# Side-chain swaps in a minibinder against CutA

The surface that the binder covered on the divalent-cation tolerance protein CutA, from Pseudomonadota, was part strand and part loop. The strands presented a tryptophan and a tyrosine among charged and polar side chains, and the neighbouring loops added, among others, prolines, another tyrosine, a glutamate and a leucine.

Target sequence: MAVLIVFSTFPDTASARKAAGRLVEEGAAACASILPGVSSIYRWQGKIEESSEVLLMIKTTQDAYTRLESSLMGCHPYELPEILAVRTEAGLPGYLEWVAEATAHNNK

Starting minibinder, 67 residues: NEYDWLAGYSPEEQRRIIIMLEINHIRREMAKVKREMKKASGEEREKLAAEYAELEREVEALRALLQ

Here is the predicted structure of the unmutated complex.
């Protein structure tokens, strides 16, 4: 089972915490780390903008990704949120197994 | 053109994506204003609250275009 790290940015810690809690409660993620203090620099309408944001680093599986994406879209404050997944190349076997178990499709 | 990367989408889809990105931008501004309100008091706080409410109305107007 492929473990994914999924990144998503939020406008504030409260919304990030709410999303993290929902994902773990629903079994769509094994863990969601909340990283405050992120500065996002981007071009908007010809100007360079900088915003303070909060990053979620989420651990899940390929099998759970669609559920995770749907849950994020249901609670994310942005209309077109950053949701980007990276496949892990390797990991500690016991940890990888725990992620798979925590996000198993028939999670109750 | 700033939105050439959308050329593969229908005109209707292009318009929707642009509106969604604009709403994202406004919500980032709203978060900034809310943080400033937490540091402010008195008249300054009231001015920031009015700005926040105006941004909320702008978001709602834009969201109506997505329906």
């Amino acid at each position: 089972m492929a473990v994914l790290i999924v990144f998503s940015t939020f406008p504030d810690t409260a919304s990030a915490r709410k999303a993290a809690g929902r994902l773990v409660e629903e079994g769509a993620a094994a863990c969601a780390s909340i990283l405050p203090g992120v500065s996002s620099i981007y071009r908007w309408q010809g100007k360079i903008e900088e915003s303070s944001e909060v990053l979620l680093m989420i651990k899940t599986t390929q099998d759970a990704y669609t559920r995770l994406e749907s849950s994020l879209m249901g609670c994310h404050p942005y209309e077109l949120p950053e949701i980007l997944a990276v496949r892990t190349e390797a990991g500690l076997p016991g940890y990888l197994e725990w992620v798979a178990e925590a996000t198993a499709h028939n999670n109750k | 053109n700033e939105y050439d990367w959308l050329a593969g989408y229908s005109p209707e889809e292009q318009r929707r994506i642009i509106i969604m990105l604009e709403i994202n931008h406004i919500r980032r501004e709203m978060a900034k204003v809310k943080r400033e309100m937490k540091k402010a008091s008195g008249e300054e706080r009231e001015k920031l609250a009015a700005e926040y409410a105006e941004l909320e109305r702008e978001v709602e107007a834009l969201r109506a275009l997505l329906q």

At the outset, the binder's first helix lay across target residues Y42, W44 and E53 in the strands and P11 and P77 to L80 in the loops. The binder's N-terminal loop reached target Q45, and its second helix supplied a salt bridge to target E79.

All structures and binding outcomes here are model predictions, and experiments might show something different. Each variant was made from the best design so far, the incumbent, and compared with it.

## 1. L21P/K38E

The L21P/K38E variant was a poorer predicted binder than the starting design, which remained the incumbent. Binder L21, in the first helix, had rested against target W44 and L80, while K38, further along that helix, had made no lasting contact. After the swaps, the binder could not be placed on the target with confidence. Proline lacks the backbone NH that a helix needs for hydrogen bonding, so L21P was the likelier cause, although the charge reversal at position 38 was not tested separately.

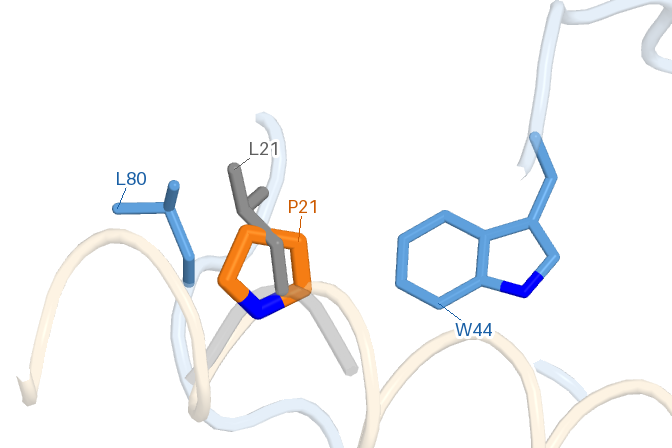
The L21P swap beside target W44 and L80, with the old side chain in gray, the new one in orange and target residues in blue. The close-ups each come from a single predicted structure, whose polar contacts are dashed; the text follows the consensus of the predictions, so the two can differ.

## 2. H25F/R28S

Swapping in H25F/R28S left predicted binding about level, and the starting design stayed. In the first helix, binder F25 still lay against target W44 and E49 but could not make the histidine's hydrogen bond to Y42. Binder S28 gave up the arginine's salt bridge to target E53 and its packing against Y42, S51 and Y78, forming a hydrogen bond to S51 instead. Either the lost interactions mattered little, or the new side chains compensated for them.

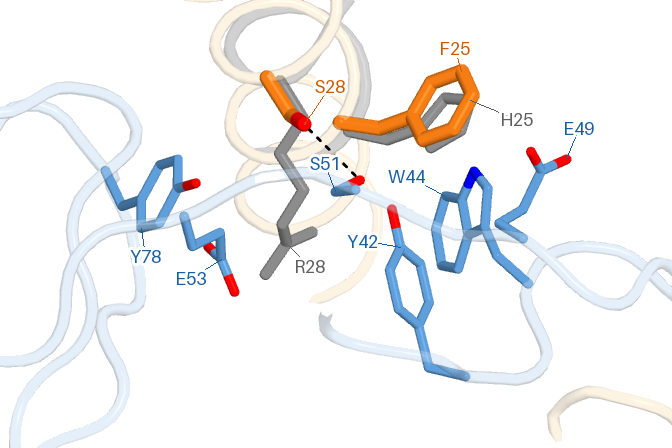
H25F and R28S with target Y42, W44, E49, S51, E53 and Y78.

## 3. L21G

L21G scored below the starting design and was dropped. With the leucine that had covered target W44 and L80 removed, there was again no reliable bound arrangement. This single swap showed that binder position 21 was sensitive in itself. Glycine offers no side chain to bury and, like proline, is a poor helix former, so lost packing and a weakened helix were both plausible reasons.

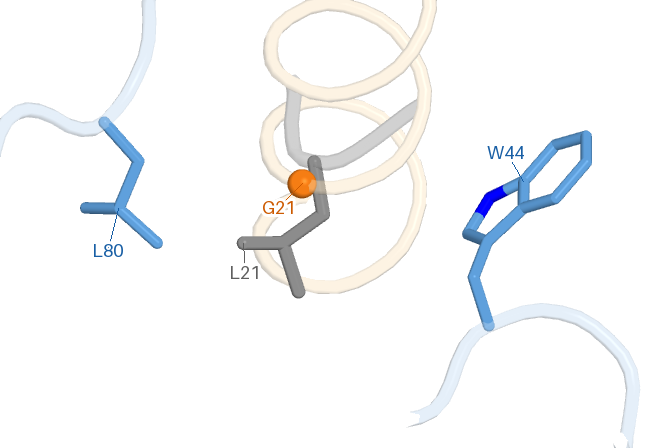
L21G with target W44 and L80.

## 4. I17Y

I17Y gave a better predicted binder and became the incumbent. The isoleucine, in the binder's first helix, had only grazed target L80, whereas the tyrosine packed against it. The longer aromatic side chain probably bridged a gap to this hydrophobic residue. In the N-terminal loop, binder E2 also gained packing against target R43 and W44 and a hydrogen bond to the backbone of G46, so some of the benefit may have come from a shift in how the binder sat.

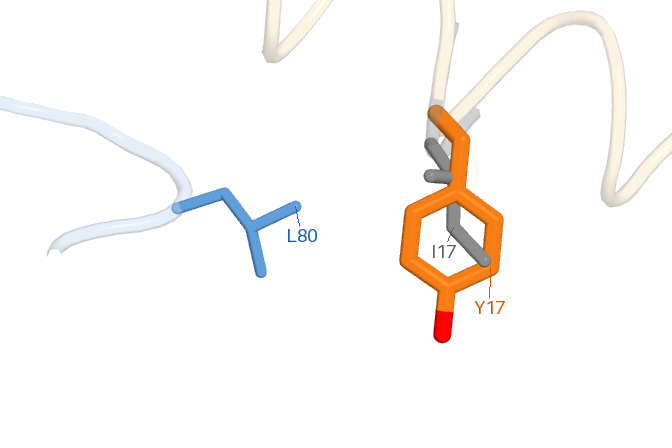
I17Y with target L80.

## 5. N24I/R27I

With N24I/R27I, the design scored about the same as the incumbent, and the pair was not kept. Binder N24, in the first helix, had touched target Y78 and hydrogen-bonded to the backbone of E79 and L80; isoleucine offered only packing, against Y78 and L80. A turn further on, binder I27 lost the arginine's packing and backbone hydrogen bond at target P77, kept Y78 and reached P11.

Elsewhere, binder R63 picked up a hydrogen bond to the target P77 backbone, while binder E2 drew away from target R43 and W44, and binder R28 from target Y78. Gains and losses may have cancelled.

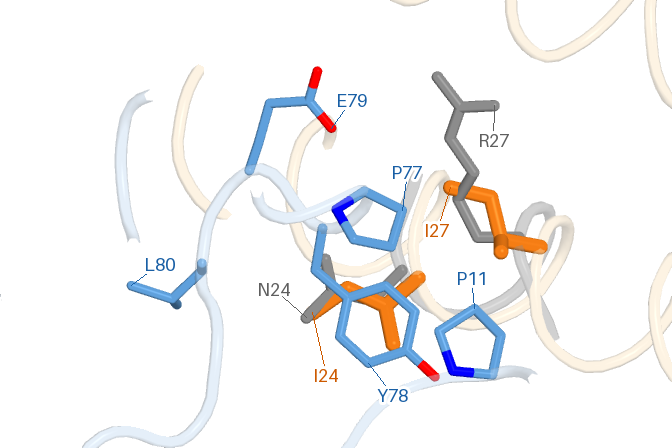
N24I and R27I with target P11, P77, Y78, E79 and L80.

## 6. I19T

I19T made no appreciable difference to predicted binding and was not carried forward. Neither side chain at this first-helix position held a contact with the target, which probably explained why a more polar residue was tolerated. Neighbouring binder M20 gained packing against target L80, without evident benefit.

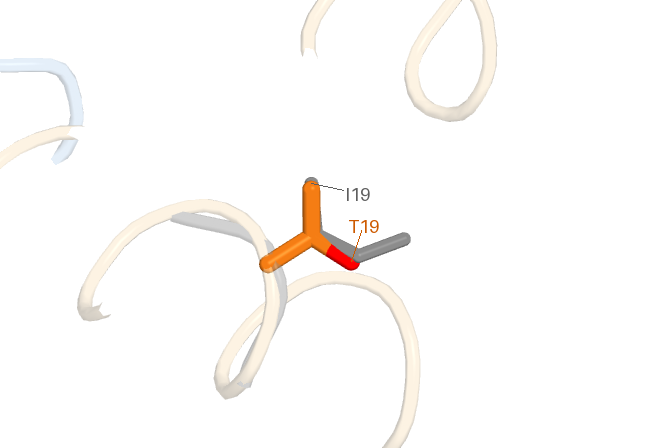
The I19T swap, with no target residue near enough to be drawn.

## 7. Y3F/E22K

The Y3F/E22K variant scored roughly level with the incumbent, which stayed. In the binder's N-terminal loop, F3 settled against target W44, which the tyrosine had only brushed, but binder E2 lost its packing against target Q45. In the first helix, binder K22 leaned on target W44 as the glutamate had. That contact survived a charge reversal, suggesting that it relied on the hydrocarbon stem common to both side chains.

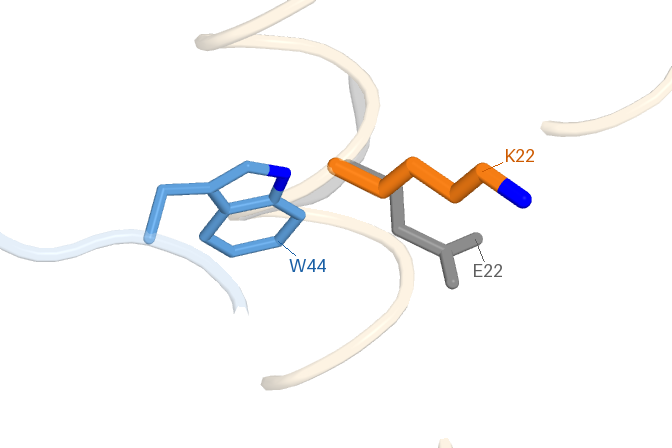
E22K with target W44.

## 8. L21M

L21M was neither a better nor a poorer predicted binder, so leucine was retained. In the incumbent, binder L21 lay against target W44, and methionine did the same. Taken with the proline and glycine variants, this suggested that the position needed a hydrophobic, helix-friendly residue to cover the indole ring, with some freedom in its shape.

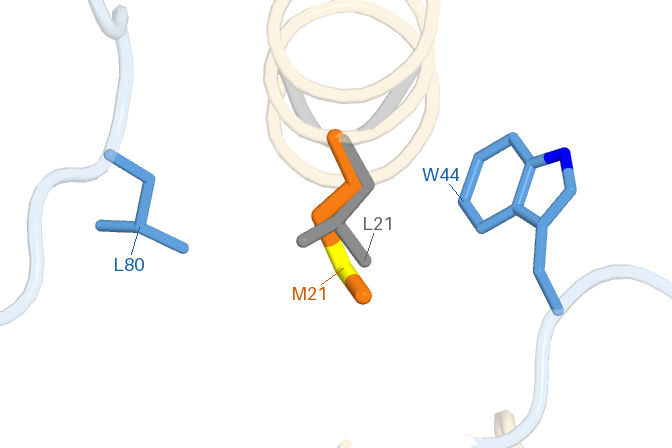
L21M with target W44 and L80.

## 9. I26L/R27I

I26L/R27I scored above the incumbent, and both swaps were carried forward alongside I17Y. Binder position 26, in the first helix, had no stable target contact before or after. At position 27, isoleucine gave up the arginine's hydrogen bond to the target P77 backbone, kept the packing against P77 and Y78, and added P11. Binder R63 again took over hydrogen bonding to that backbone.

A compact hydrophobic side chain plausibly suited this patch of proline and tyrosine rings. However, R27I was never tried alone and had brought no net gain with N24I, so a contribution from L26, a better helix former than isoleucine, could not be excluded.

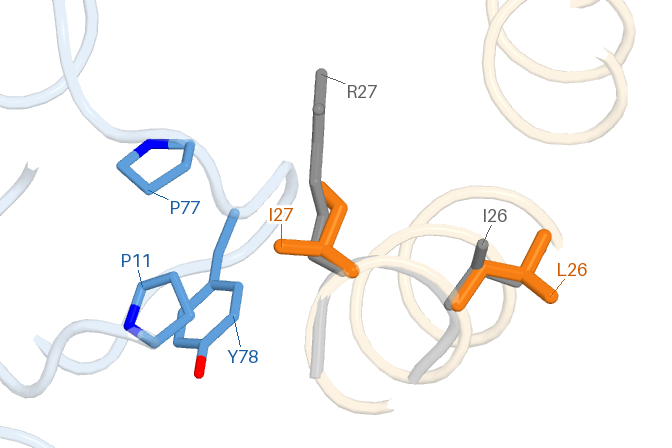
I26L and R27I with target P11, P77 and Y78.

## 10. A61I

Predicted binding was essentially unchanged by A61I, and the incumbent stood. Binder position 61 lay in the second helix, where neither alanine nor isoleucine engaged the target steadily. The added hydrophobic bulk apparently had nothing on CutA to cover.

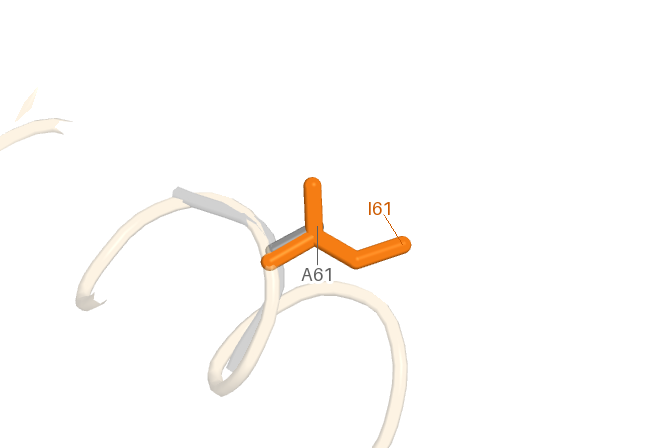
The A61I swap, with no target residue close enough to appear.

## 11. N24L

N24L produced a far poorer predicted binder and was discarded. Binder L24 still touched target Y78, but its side chain could not hydrogen-bond to the backbone of E79 and L80, and binder I27 lost contact with target P77. New packing of binder L21, R28 and R63 against target L80, S51 and E79, respectively, did not compensate.

Covering backbone polar groups without giving them a partner is usually costly, and may have been so here. Yet N24I had lost the same bonds with no net penalty. Its accompanying R27I swap, or the isoleucine's own packing against target L80, might have offset the cost in that variant.

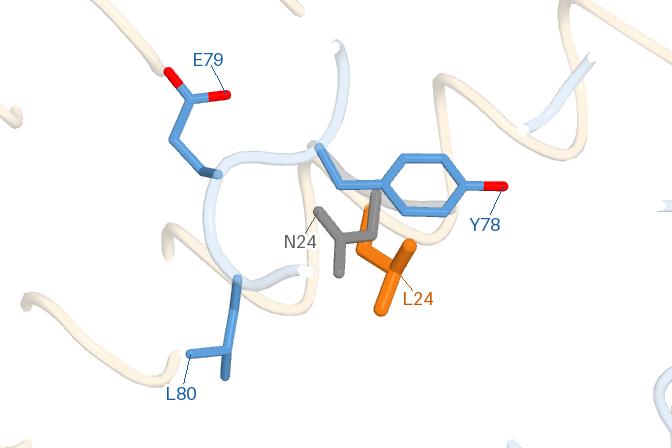
N24L with target Y78, E79 and L80.

## 12. M20H/L66N

The M20H/L66N pair scored far below the incumbent and was not kept. Binder M20 in the first helix and L66 in the second had both rested against target E79. Histidine preserved that contact, while asparagine made no lasting one. Hydrogen bonds from binder H25 to target W44 and from binder R63 to the target P77 backbone also disappeared. Replacing hydrophobic side chains with polar ones may have loosened the fit of the helices around the target loop, but the loss could not be assigned to either swap.

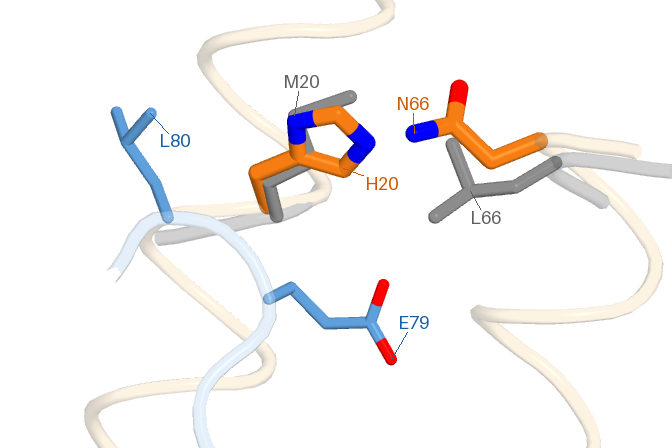
M20H and L66N with target E79 and L80.

## 13. Y3Q

Y3Q was a poorer predicted binder, so the tyrosine stayed. Binder Y3 had made only glancing contact with target W44 and Q45, and glutamine held none. The effects spread further: binder E2 lost its packing and backbone hydrogen bond at target Q45, and binder H25 lost its hydrogen bond to target W44. Since phenylalanine had been tolerated in Y3F/E22K, an aromatic ring here may have helped to position the binder's N-terminal loop.

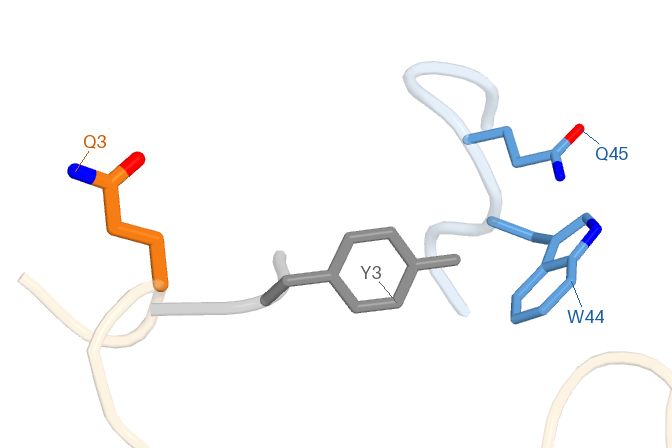
Y3Q with target W44 and Q45.

## 14. R28K

R28K scored on a par with the incumbent and was not adopted. Binder K28 kept the packing against target Y78 but lost the arginine's contact with Y42 and its salt bridge to E53. As in H25F/R28S, that bridge went without a clear penalty, perhaps because surface charge pairs often gain little over contact with water.

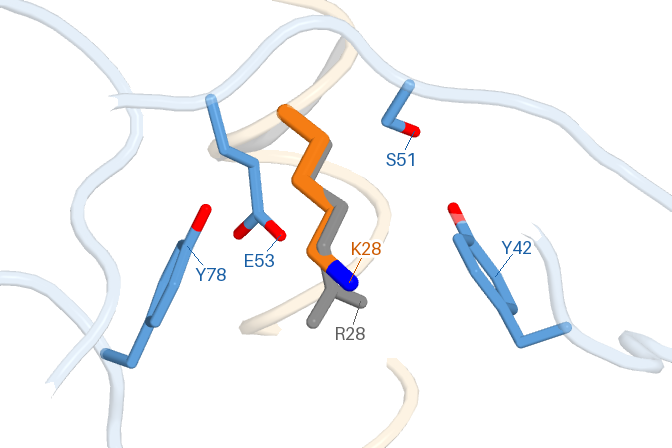
R28K with target Y42, S51, E53 and Y78.

## 15. E2R

The E2R variant scored below the incumbent and was set aside. From the binder's N-terminal loop, E2 had lain along target R43, W44 and Q45 and hydrogen-bonded to the backbone of Q45 and G46. Arginine retained only the packing against Q45. A carboxylate can accept hydrogen bonds from backbone NH groups, which an arginine side chain cannot, and a positive charge may also have been unwelcome near target R43.

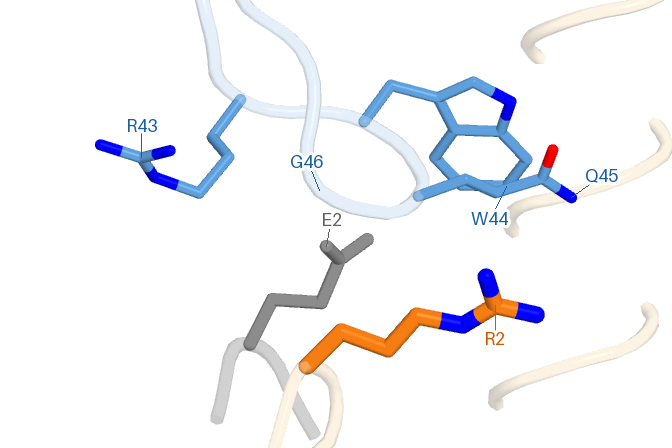
E2R with target R43, W44, Q45 and G46.

## 16. I27L/R63I

Together, I27L/R63I made a far poorer predicted binder, and neither swap was retained. Binder L27 touched target Y78 but no longer P11 or P77. In the second helix, binder I63 scarcely reached target E79, and both the arginine's salt bridge to that residue and its hydrogen bond to the P77 backbone were gone. The weaker hold on this target loop was the likely cause, though the share owed to each swap remained unknown.

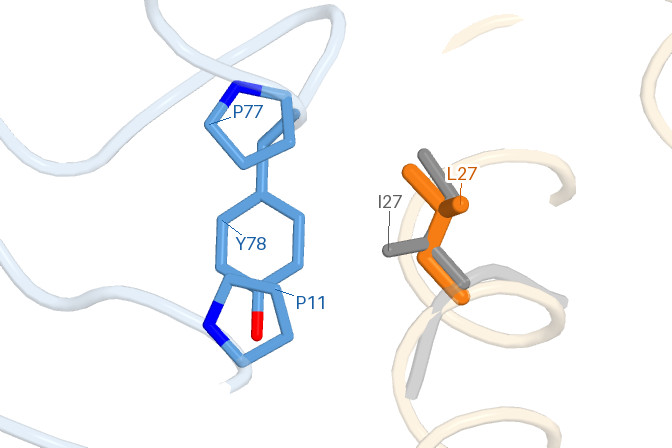
I27L with target P11, P77 and Y78.

## 17. I23M

With I23M, the design scored below the incumbent, which stayed in place. Both side chains at this first-helix position packed against target E79, so the direct contacts did not explain the result. Binder R63 did lose its hydrogen bond to the target P77 backbone, hinting that the longer, more flexible methionine disturbed its surroundings.

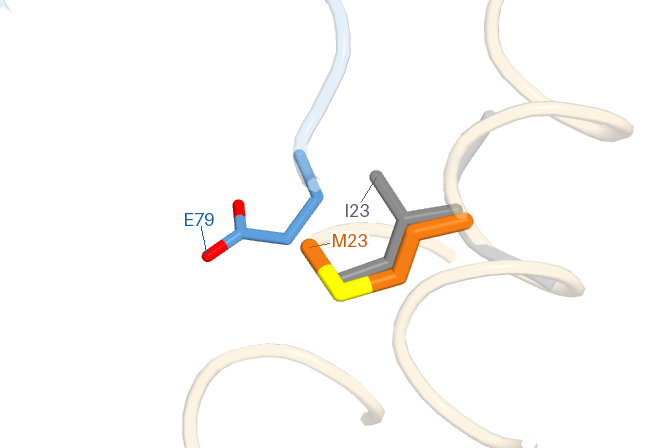
I23M with target E79.

## 18. N24D

N24D was a better predicted binder and replaced the incumbent. Binder D24 kept the packing against target Y78 and the hydrogen bonds to the backbone of E79 and L80, and added packing against E79. Binder M20 gained contact with target L80 and binder R28 formed a hydrogen bond to target Y78, although binder I27 slipped off target P77.

Aspartate has nearly the shape of asparagine, and its charged carboxylate is a stronger acceptor for backbone NH groups. That may have outweighed any repulsion from target E79, and it fitted the lack of improvement in either variant with a hydrophobic residue here.

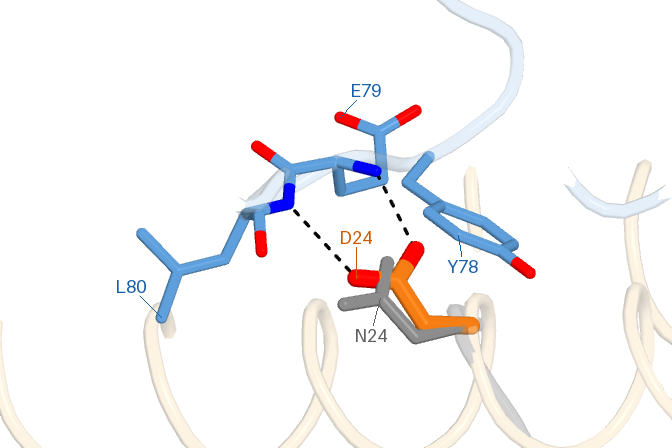
N24D with target Y78, E79 and L80.

## The final design and what the predictions favor

The best design overall carried I17Y/N24D/I26L/R27I and was a far better predicted binder than the start, with a confidently modelled interface.

Final sequence: NEYDWLAGYSPEEQRRYIIMLEIDHLIREMAKVKREMKKASGEEREKLAAEYAELEREVEALRALLQ

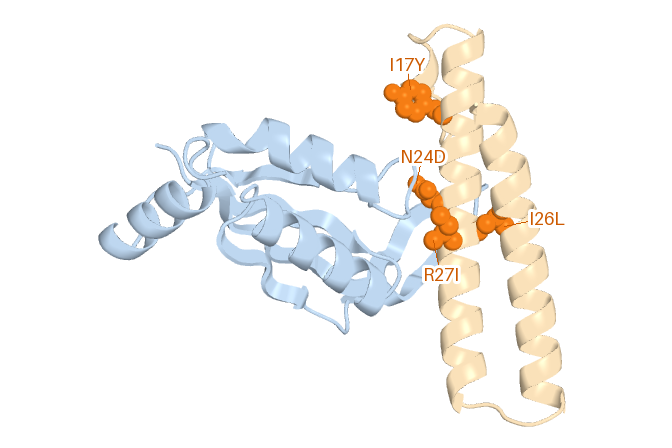
The whole final complex, with the target in pale blue, the binder in pale orange and the side chains that differ from the start as orange spheres.

The predictions favored a close fit around the target loop from P77 to L80. At its centre, binder position 24 did best with a short hydrogen-bond acceptor facing the target backbone, aspartate ahead of asparagine. Around it, they favored tyrosine at binder position 17 to reach target L80, and isoleucine over methionine at 23. Paired swaps gave less direct support for binder I27 against target P11 and Y78, with L26 beside it, for hydrophobic residues at binder positions 20 and 66, and for binder R63 to link target E79 and the P77 backbone.

Around target W44, the predictions favored a hydrophobic helix former such as leucine or methionine at binder position 21, an aromatic ring at 3, and glutamate at 2 to meet the backbone of target Q45 and G46. Binder positions 19, 22, 25, 28 and 61 tolerated the swaps tried, even where a salt bridge was lost.

By the same predictions, the binder swaps to avoid were glycine and probably proline at 21, leucine at 24, arginine at 2 and glutamine at 3, along with M20H/L66N and I27L/R63I, both of which stripped contacts from target P77 and E79.